A minibinder against a DUF3284 domain-containing protein from Bacillota

The starting design was a helical minibinder of 82 residues, set against a face of the DUF3284 protein made of helices and strands. All structures were computed, and every statement about binding came from a prediction of the interface, not a measurement.

Target sequence: MIQVQELLYIDAADFFKHIAESVAYDISEATGKKVRVKQLHKGFSYKKTMKNKVGRKGEVDINITEWDPPHIYKAEFSSYGGVNTLSYEIEDLADGRIGVTYSEDFKGRNRSSDWNFKLMNLFYKGRAKKRATRLLRAVEKYAQEEKAKENKIEDNQEA

Starting design: DDDDDEELYRKLKRLLIFILLNHQFPGEEGEASMLKTVAKKLKKYAKNGKQKKIAKKVYKLAVKLFFDDDEDVEEEAEIFDD

Backbone model:
């Protein structure tokens, strides 16, 4: 299991908007049907095809286990190789920032899959934490850039 | 024109965030699979050489999530052209 916590200069609704759009995008891509954010809820399930480590296609069952906008999103990704879980938990802070806790875990299905993940654990946790921190900060930067674009459009309309 | 290029860049950055926020990452193989997924989806929007440069610029943002060193980022980014 890995867990990172970051303090971000955006509000919870803005951060969660990106999560919700990511989930709706993933479902729409996997099913071929447009799914809107409004349709998402705890217990929502879908399937998608992903390549495994040897390049073979495998089915992944995804279940949203918690959906409490703008504060909680949790999902399980179940495949032949095991179960991956991810969690975003968002806390509003008094100074207008948010605290985001990202968690990720994986449980292998059998001894071969577990042995491979044990061998890689020394590097996985460190790399996974760095990646997660960088991703959370990239979302912050993107959201700030989007706000700057909105201000530029607003200024043009006033002129 | 420049407005079309800027809009494509924004669209591809948004797409990158969509891919990354809800992608599973089981170990090093999951990371390699994610970068392949990002490259494949970004290339879908690159119809010409100018758009390929924009997509590669976004791909470098994804690579920077995994690598600390600019030389490693540049090596990985060259795979995008393959």
């Amino acid at each position: 299991m890995i867990q990172v916590q970051e303090l971000l200069y955006i509000d919870a609704a803005d951060f969660f908007k990106h999560i919700a759009e990511s989930v709706a995008y993933d479902i729409s891509e996997a099913t071929g049907k447009k799914v809107r954010v409004k349709q998402l809820h705890k217990g929502f399930s879908y399937k998608k095809t992903m390549k495994n480590k040897v390049g073979r296609k495998g089915e992944v069952d995804i279940n949203i286990t918690e959906w409490d906008p703008p504060h909680i999103y949790k999902a399980e990704f179940s495949s032949y190789g095991g179960v991956n879980t991810l969690s975003y938990e968002i806390e509003d802070l008094a100074d207008g920032r948010i605290g985001v806790t990202y968690s990720e875990d994986f449980k292998g299905r059998n001894r071969s899959s577990d042995w491979n993940f044990k061998l890689m654990n020394l590097f996985y946790k460190g790399r996974a934490k760095k990646r997660a921190t960088r991703l959370l900060r990239a979302v912050e930067k993107y959201a700030q850039e989007e706000k700057a674009k909105e201000n530029k459009i607003e200024d043009n309309q006033e002129a | 024109d420049d407005d079309d290029d800027e809009e494509l860049y924004r669209k591809l950055k948004r797409l990158l965030i969509f891919i990354l926020l809800n992608h599973q990452f089981p170990g090093e193989e999951g990371e390699a699979s994610m970068l392949k997924t990002v490259a494949k989806k970004l290339k879908k929007y690159a119809k010409n050489g100018k758009q390929k440069k924009i997509a590669k610029k976004v791909y470098k943002l994804a690579v920077k999530l995994f690598f600390d060193d600019d030389e490693d980022v540049e090596e990985e980014a060259e795979i995008f052209d393959d």

The binder's first helix laid Ile17, Phe18, Leu20 and Leu21 against a largely hydrophobic surface that included target Tyr25, Tyr88, Leu135, Val139 and Tyr142. In the following loop, Asn22 hydrogen-bonded to target Tyr46 and Tyr73, and Gln24 reached the strands. Leu65 and Phe66, in the third helix, rested on target Arg134 and Arg131. Salt bridges ran around the edges. Each variant was built on the running best and compared with it.

The first variant carried K64E, in the third helix, where the lysine only grazed target Arg134. It was a poorer predicted binder and was dropped. The glutamate grazed the same arginine. An acid near an arginine might have seemed attractive, and the contacts did not explain the decline.

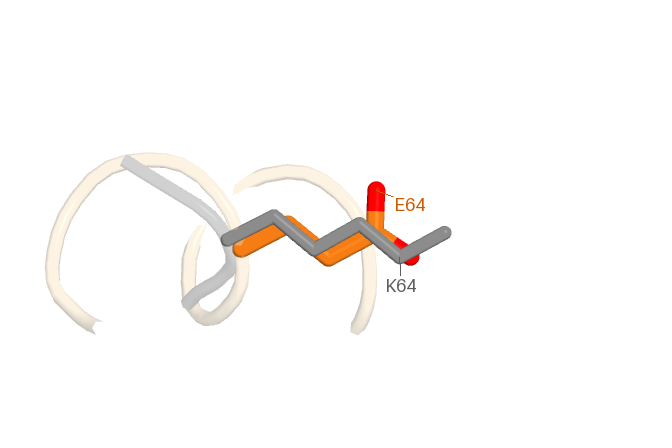
K64E, with the old side chain in gray and the new one in orange; target residues, blue in these close-ups, were too distant to be drawn here. Each close-up shows one of several predicted models, with close polar atoms joined by dashes; some don't hold up in repeat predictions, and the text doesn't count them.

L21E and K64Y were tried together. Leu21 had packed against target His18, Tyr88, Leu135 and Val139, with a backbone hydrogen bond to Tyr88, while Lys64 lay at the fringe near target Arg134. Predicted affinity fell steeply, and the pair was discarded. The binder could no longer be placed on the target with confidence, so no new contacts could be read. Forcing a charge into a hydrophobic pocket at position 21 was the likeliest cause, although K64Y may have contributed.

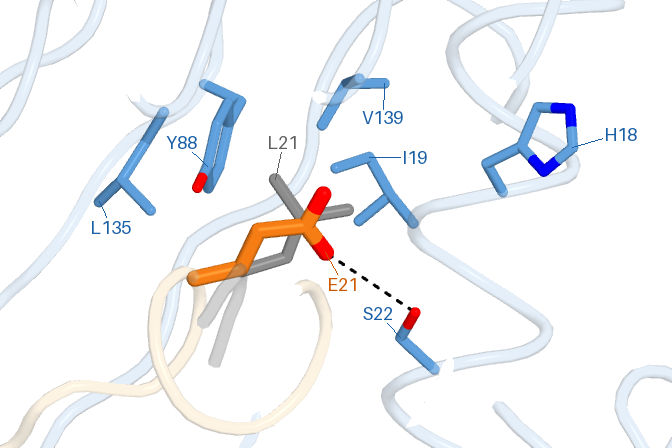
L21E among target His18, Ile19, Ser22, Tyr88, Leu135 and Val139.

I17L altered a first-helix residue that lay against target Val139 and Tyr142. The mutation was predicted to be beneficial, and the variant became the running best. Leucine kept both partners, and nearby binder Phe18 stopped packing against target Ser22. With no contact gained, the reason was uncertain. Leucine generally suits a helix better than the beta-branched isoleucine, and its shape may also have fitted this patch more easily.

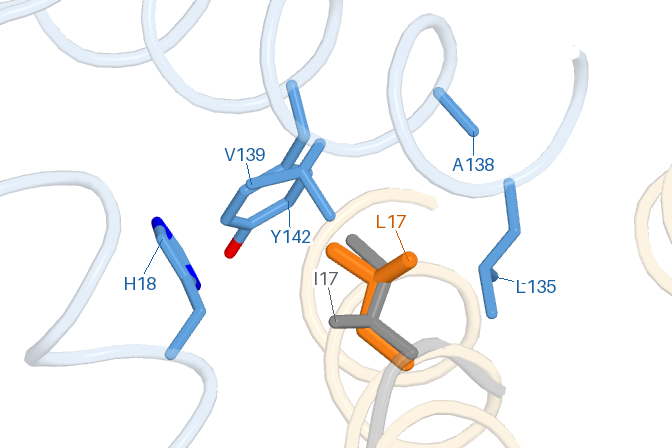
I17L with target His18, Leu135, Ala138, Val139 and Tyr142.

The next variant combined E31V and L65M. Glu31, in the second helix, had formed salt bridges with target Arg127 and Arg131. Leu65 had packed against target Arg134 and Leu135 and made a backbone hydrogen bond to Arg134. Together they were computed to be neutral and were not kept. Valine only brushed Arg131, but binder Glu28 took up a salt bridge with Arg127, which may have offset the loss. Methionine retained the backbone bond and the packing on Leu135.

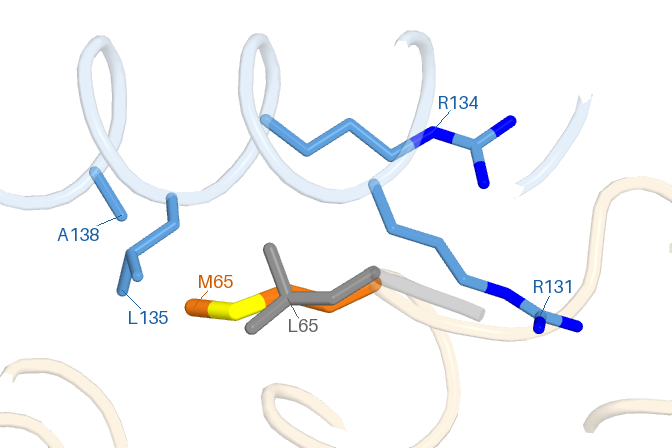
L65M beside target Arg131, Arg134, Leu135 and Ala138.

F18A was paired with L65I. Phe18, in the first helix, had rested on target Glu21 and Tyr25, with a backbone hydrogen bond to Ser22, and Leu65 lay on target Arg134 and Leu135. Predicted affinity rose, so both mutations joined I17L in the running best. Alanine gave up Glu21 but held the other contacts, and isoleucine kept all those of the leucine. Binder Leu17 now also reached target Ala138, and binder Arg10 gained a backbone hydrogen bond with target Tyr142. The first helix may have settled more snugly, but the gain could not be assigned to either mutation alone.

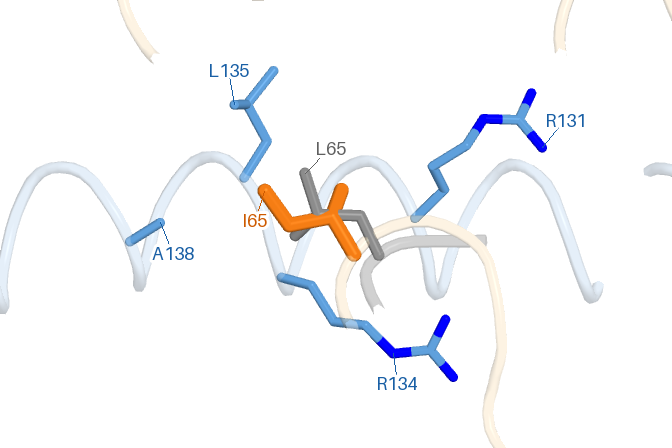
L65I next to target Arg131, Arg134, Leu135 and Ala138.

P26K replaced a loop proline that had no stable partner on the target in the running best. Predicted binding was essentially unchanged, and the proline stayed. The lysine made only glancing contact with target Ser79 and Asn84, probably too little to matter.

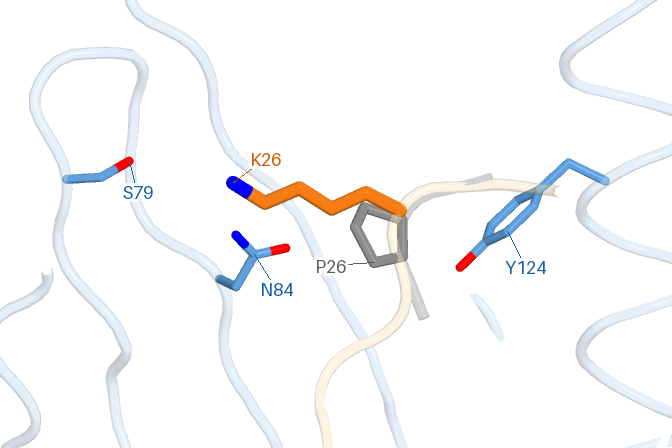
P26K near target Ser79, Asn84 and Tyr124.

I65E put an acid where isoleucine had packed against target Arg134 and Leu135. This was computed to be unfavorable and was not adopted. Glutamate kept the backbone hydrogen bond but lost both packing contacts, and it formed no salt bridge with the arginine. Binder Phe66 picked up those two residues, while Arg10 and Arg14 in the first helix lost their contacts with target Tyr142. The site appeared to need nonpolar bulk more than a complementary charge.

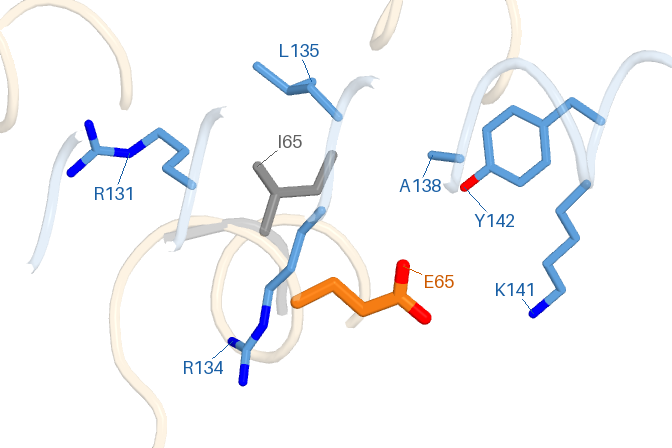
I65E with target Arg131, Arg134, Leu135, Ala138, Lys141 and Tyr142.

D70E lengthened an acidic side chain in the fourth helix that made no lasting contact with the target. The mutation was predicted to be neutral and was left out. Glutamate found no partner either, as suited a conservative change away from the interface.

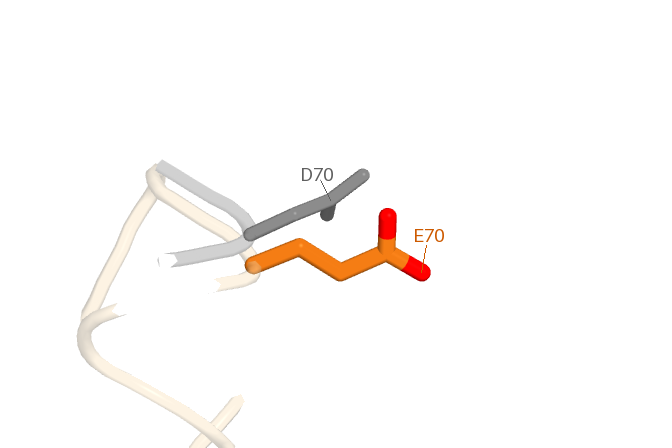
D70E, with no target residue near enough to be shown.

I65Q placed an uncharged polar residue at the position that rested on target Arg134 and Leu135. It was expected to hurt binding, and isoleucine was retained. Like glutamate, glutamine preserved only the backbone hydrogen bond. Because both fared poorly, lost hydrophobic packing was a more plausible explanation than negative charge.

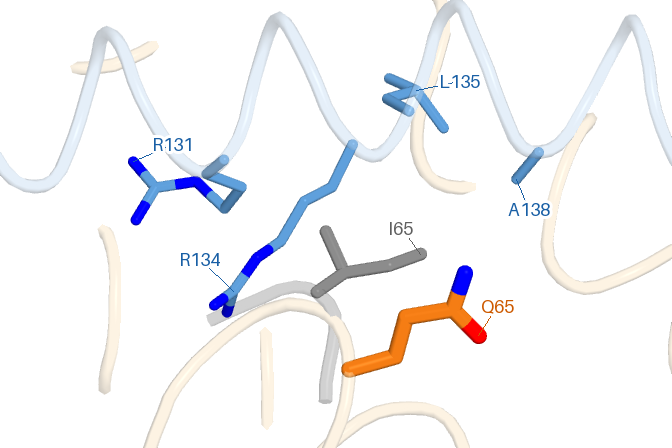
I65Q alongside target Arg131, Arg134, Leu135 and Ala138.

F25P exchanged a loop phenylalanine that leaned on target Arg131. The variant was about as good a predicted binder as the running best, which it did not replace. Proline lost the arginine and only skimmed target Tyr124. The aromatic contact apparently added little, or a stiffer loop made up for it.

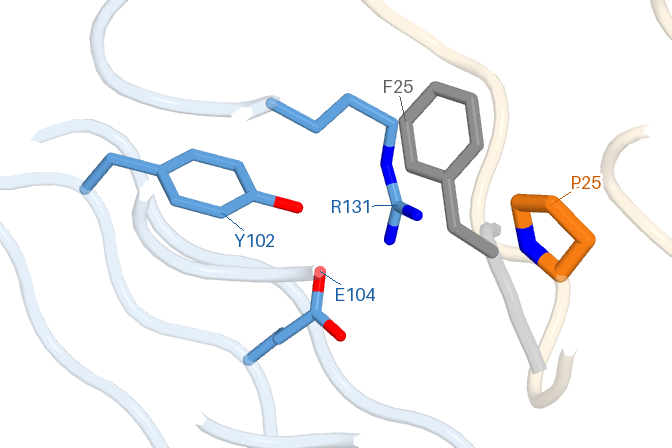
F25P with target Tyr102, Glu104 and Arg131.

A18M restored a large side chain where alanine touched target Tyr25 and made a backbone hydrogen bond to Ser22. Predicted affinity held steady, and alanine remained. Methionine kept those contacts and added packing on target Glu21 and Ser22. The position evidently had room, which cast doubt on simple relief of crowding as the reason for the gain with F18A and L65I.

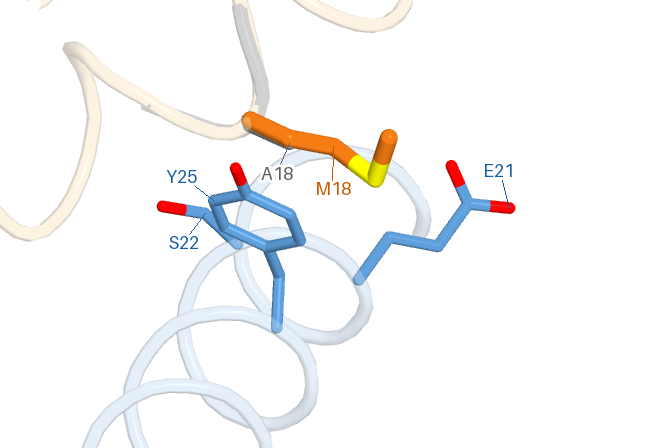
A18M beside target Glu21, Ser22 and Tyr25.

Q24F changed the loop residue that lay on Phe77 and Asn84 in the target's strands. It was computed to be neutral and was not carried forward. The ring kept both partners and also reached target Thr85, Leu86 and Glu104. The contacts did not reveal why this broader footprint brought no benefit, although covering polar groups can cancel the gain from hydrophobic packing.

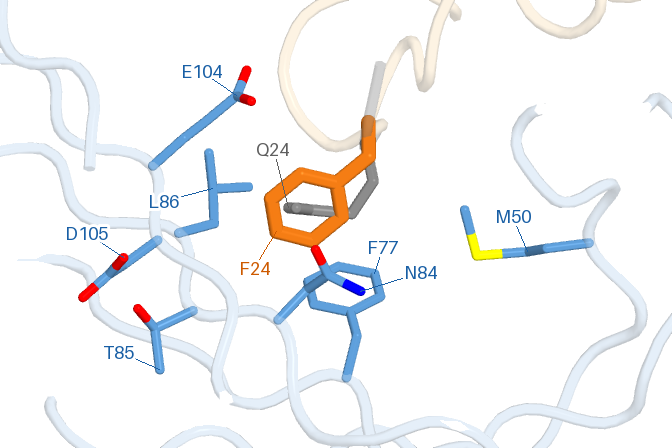
Q24F against target Met50, Phe77, Asn84, Thr85, Leu86 and Glu104.

D68K reversed the charge of a loop aspartate that formed salt bridges with target Lys130 and Arg134. The mutation was expected neither to help nor to hurt, and it was set aside. Both bridges disappeared, but the lysine packed against Arg134, and binder Phe66 gained a backbone hydrogen bond to that residue. Elsewhere, binder Glu29 left target Lys53. Salt bridges exposed to water often contribute little, which may have been the case here.

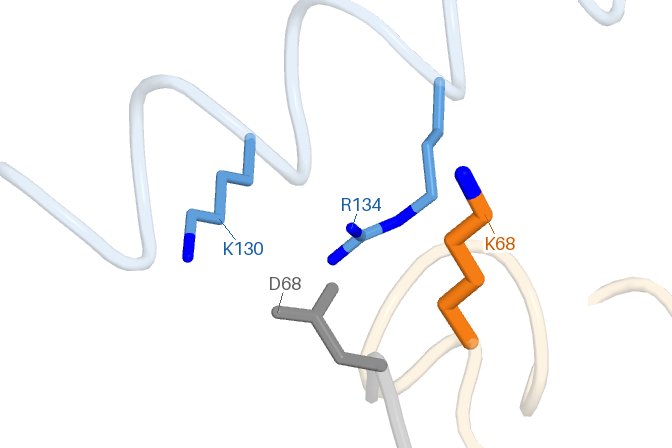
D68K with target Lys130 and Arg134.

H23Q and M34L came together. His23, in the loop, lightly touched target Met50, Leu86 and Tyr102, while Met34, in the second helix, had no regular target contact. The pair made no appreciable difference to predicted binding, and neither was kept. Glutamine still brushed Leu86 and Tyr102, and leucine stayed clear of the target, so little had changed at the interface.

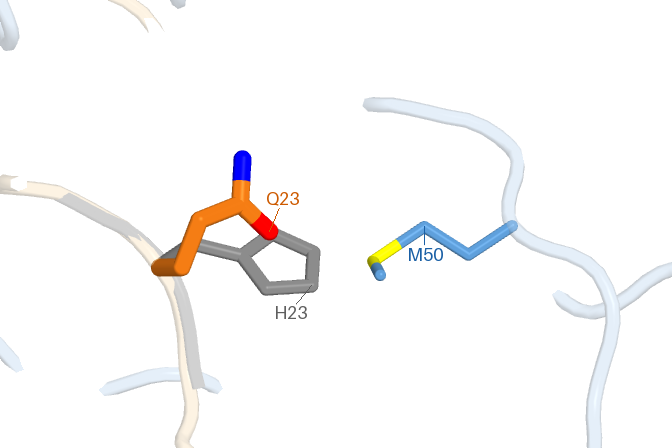
H23Q near target Met50.

E29L removed the charge from a second-helix residue that packed against target Lys53. Predicted affinity stayed level, and the running best stood. Leucine rested on the same lysine, suggesting that this contact did not depend on charge pairing.

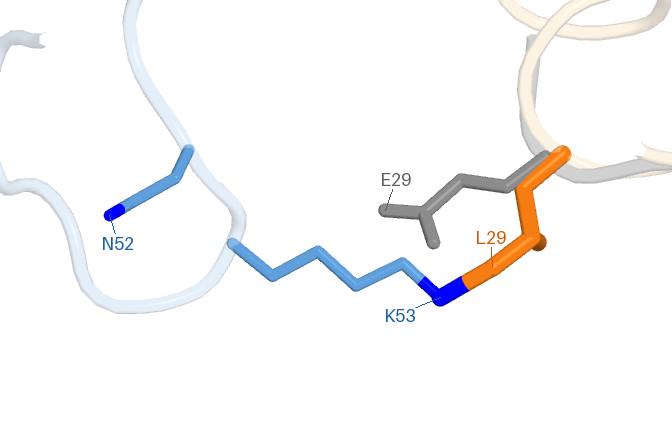
E29L beside target Asn52 and Lys53.

K43R, in the second helix, was combined with L61E, in the third. Neither original residue engaged the target consistently. The variant was predicted to be neutral and was not adopted. The new side chains also stayed off the target, which probably explained the tolerance, although the effect of L61E on the binder's own stability remained unknown.

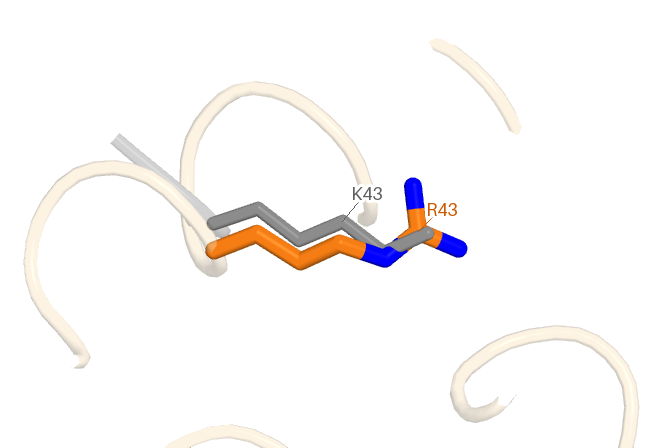
K43R, with no target residue within drawing distance.

R14Y was tried with I65R. Arg14, in the first helix, had formed a salt bridge with target Glu21 and packed on Tyr142, while lying close to the like-charged Lys17. Ile65 had rested on target Arg134 and Leu135. The combination was predicted to be deleterious and was dropped. Tyrosine packed against target His18, Glu21 and Tyr142 but could not make the salt bridge. Arginine at 65 kept its contacts with Arg134 and lost Leu135, and binder Ile19 came away from target Tyr25. The loss of Leu135 echoed I65E and I65Q, but either mutation could have been responsible.

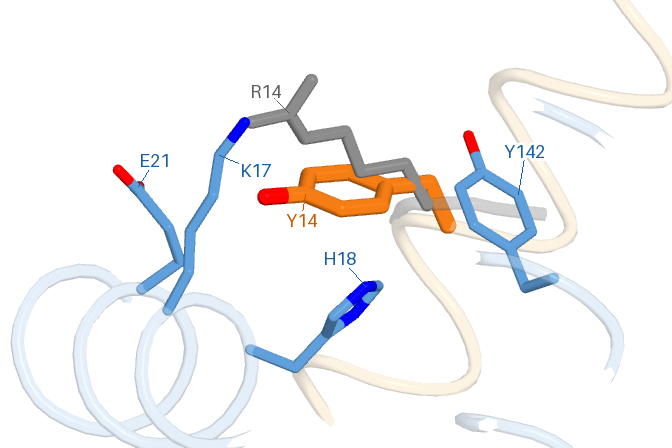
R14Y among target Lys17, His18, Glu21 and Tyr142.

A18R introduced a long, charged side chain where alanine met target Ser22 and Tyr25. The outcome was computed to be neutral, so alanine was kept. Arginine held those contacts and added packing and a salt bridge with target Glu21, while binder Ile65 lost its packing on target Leu135. The two effects may have cancelled, or the new bridge may have been worth little.

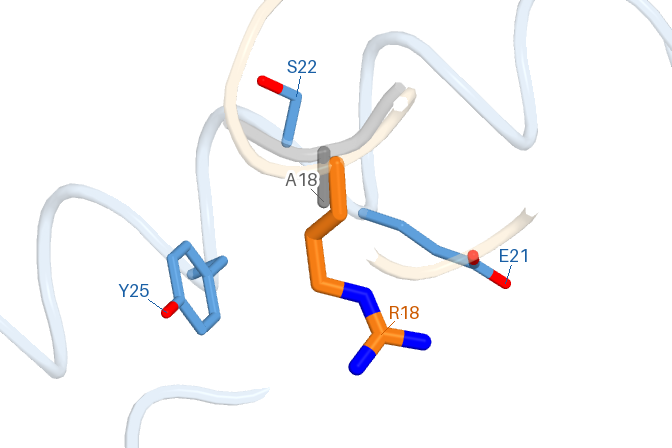
A18R with target Glu21, Ser22 and Tyr25.

The best design overall carried I17L, F18A and L65I. It was a better predicted binder than the starting design, and its interface was modelled with confidence.

Final design: DDDDDEELYRKLKRLLLAILLNHQFPGEEGEASMLKTVAKKLKKYAKNGKQKKIAKKVYKLAVKIFFDDDEDVEEEAEIFDD

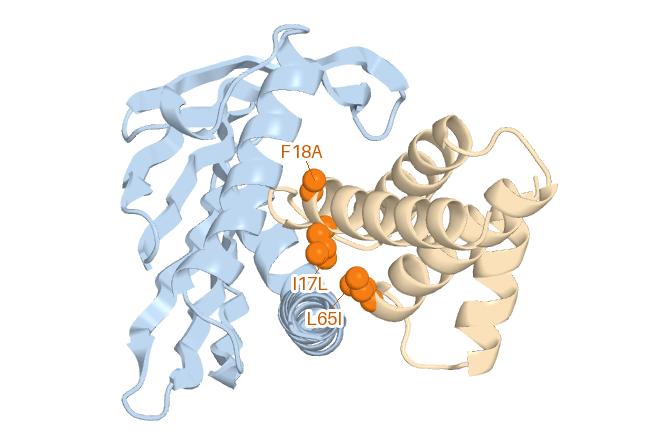
The whole final complex, with the target in pale blue, the binder in pale orange and the side chains that differed from the start as orange spheres.

The predictions favored a binder that covered target Leu135, Val139 and their aromatic neighbors with aliphatic side chains. Leucine was preferred to isoleucine at binder position 17. Leu21 occupied the hydrophobic pocket, and the variant with a charge there fared worst, though it also carried K64Y. Position 65 did best with a nonpolar residue able to reach target Leu135, such as isoleucine, with leucine and methionine making the same contact. Glutamate and glutamine there lowered predicted affinity, as did arginine in combination with R14Y. Glutamate at 64 was also one to avoid, for reasons that remained unclear.

Around this core, the favored design kept the hydrogen bonds of Asn22 and the salt bridges from Arg10, Lys13 and Arg14 to target Glu146, Glu145 and Glu21, though none was tested in isolation. Position 18 accepted alanine, methionine or arginine, each keeping the backbone bond to target Ser22. Positions 23 to 26, 29, 31 and 68 tolerated the changes tried, and neither extra contacts at 18 or 24 nor a new salt bridge at 18 was enough to raise predicted affinity.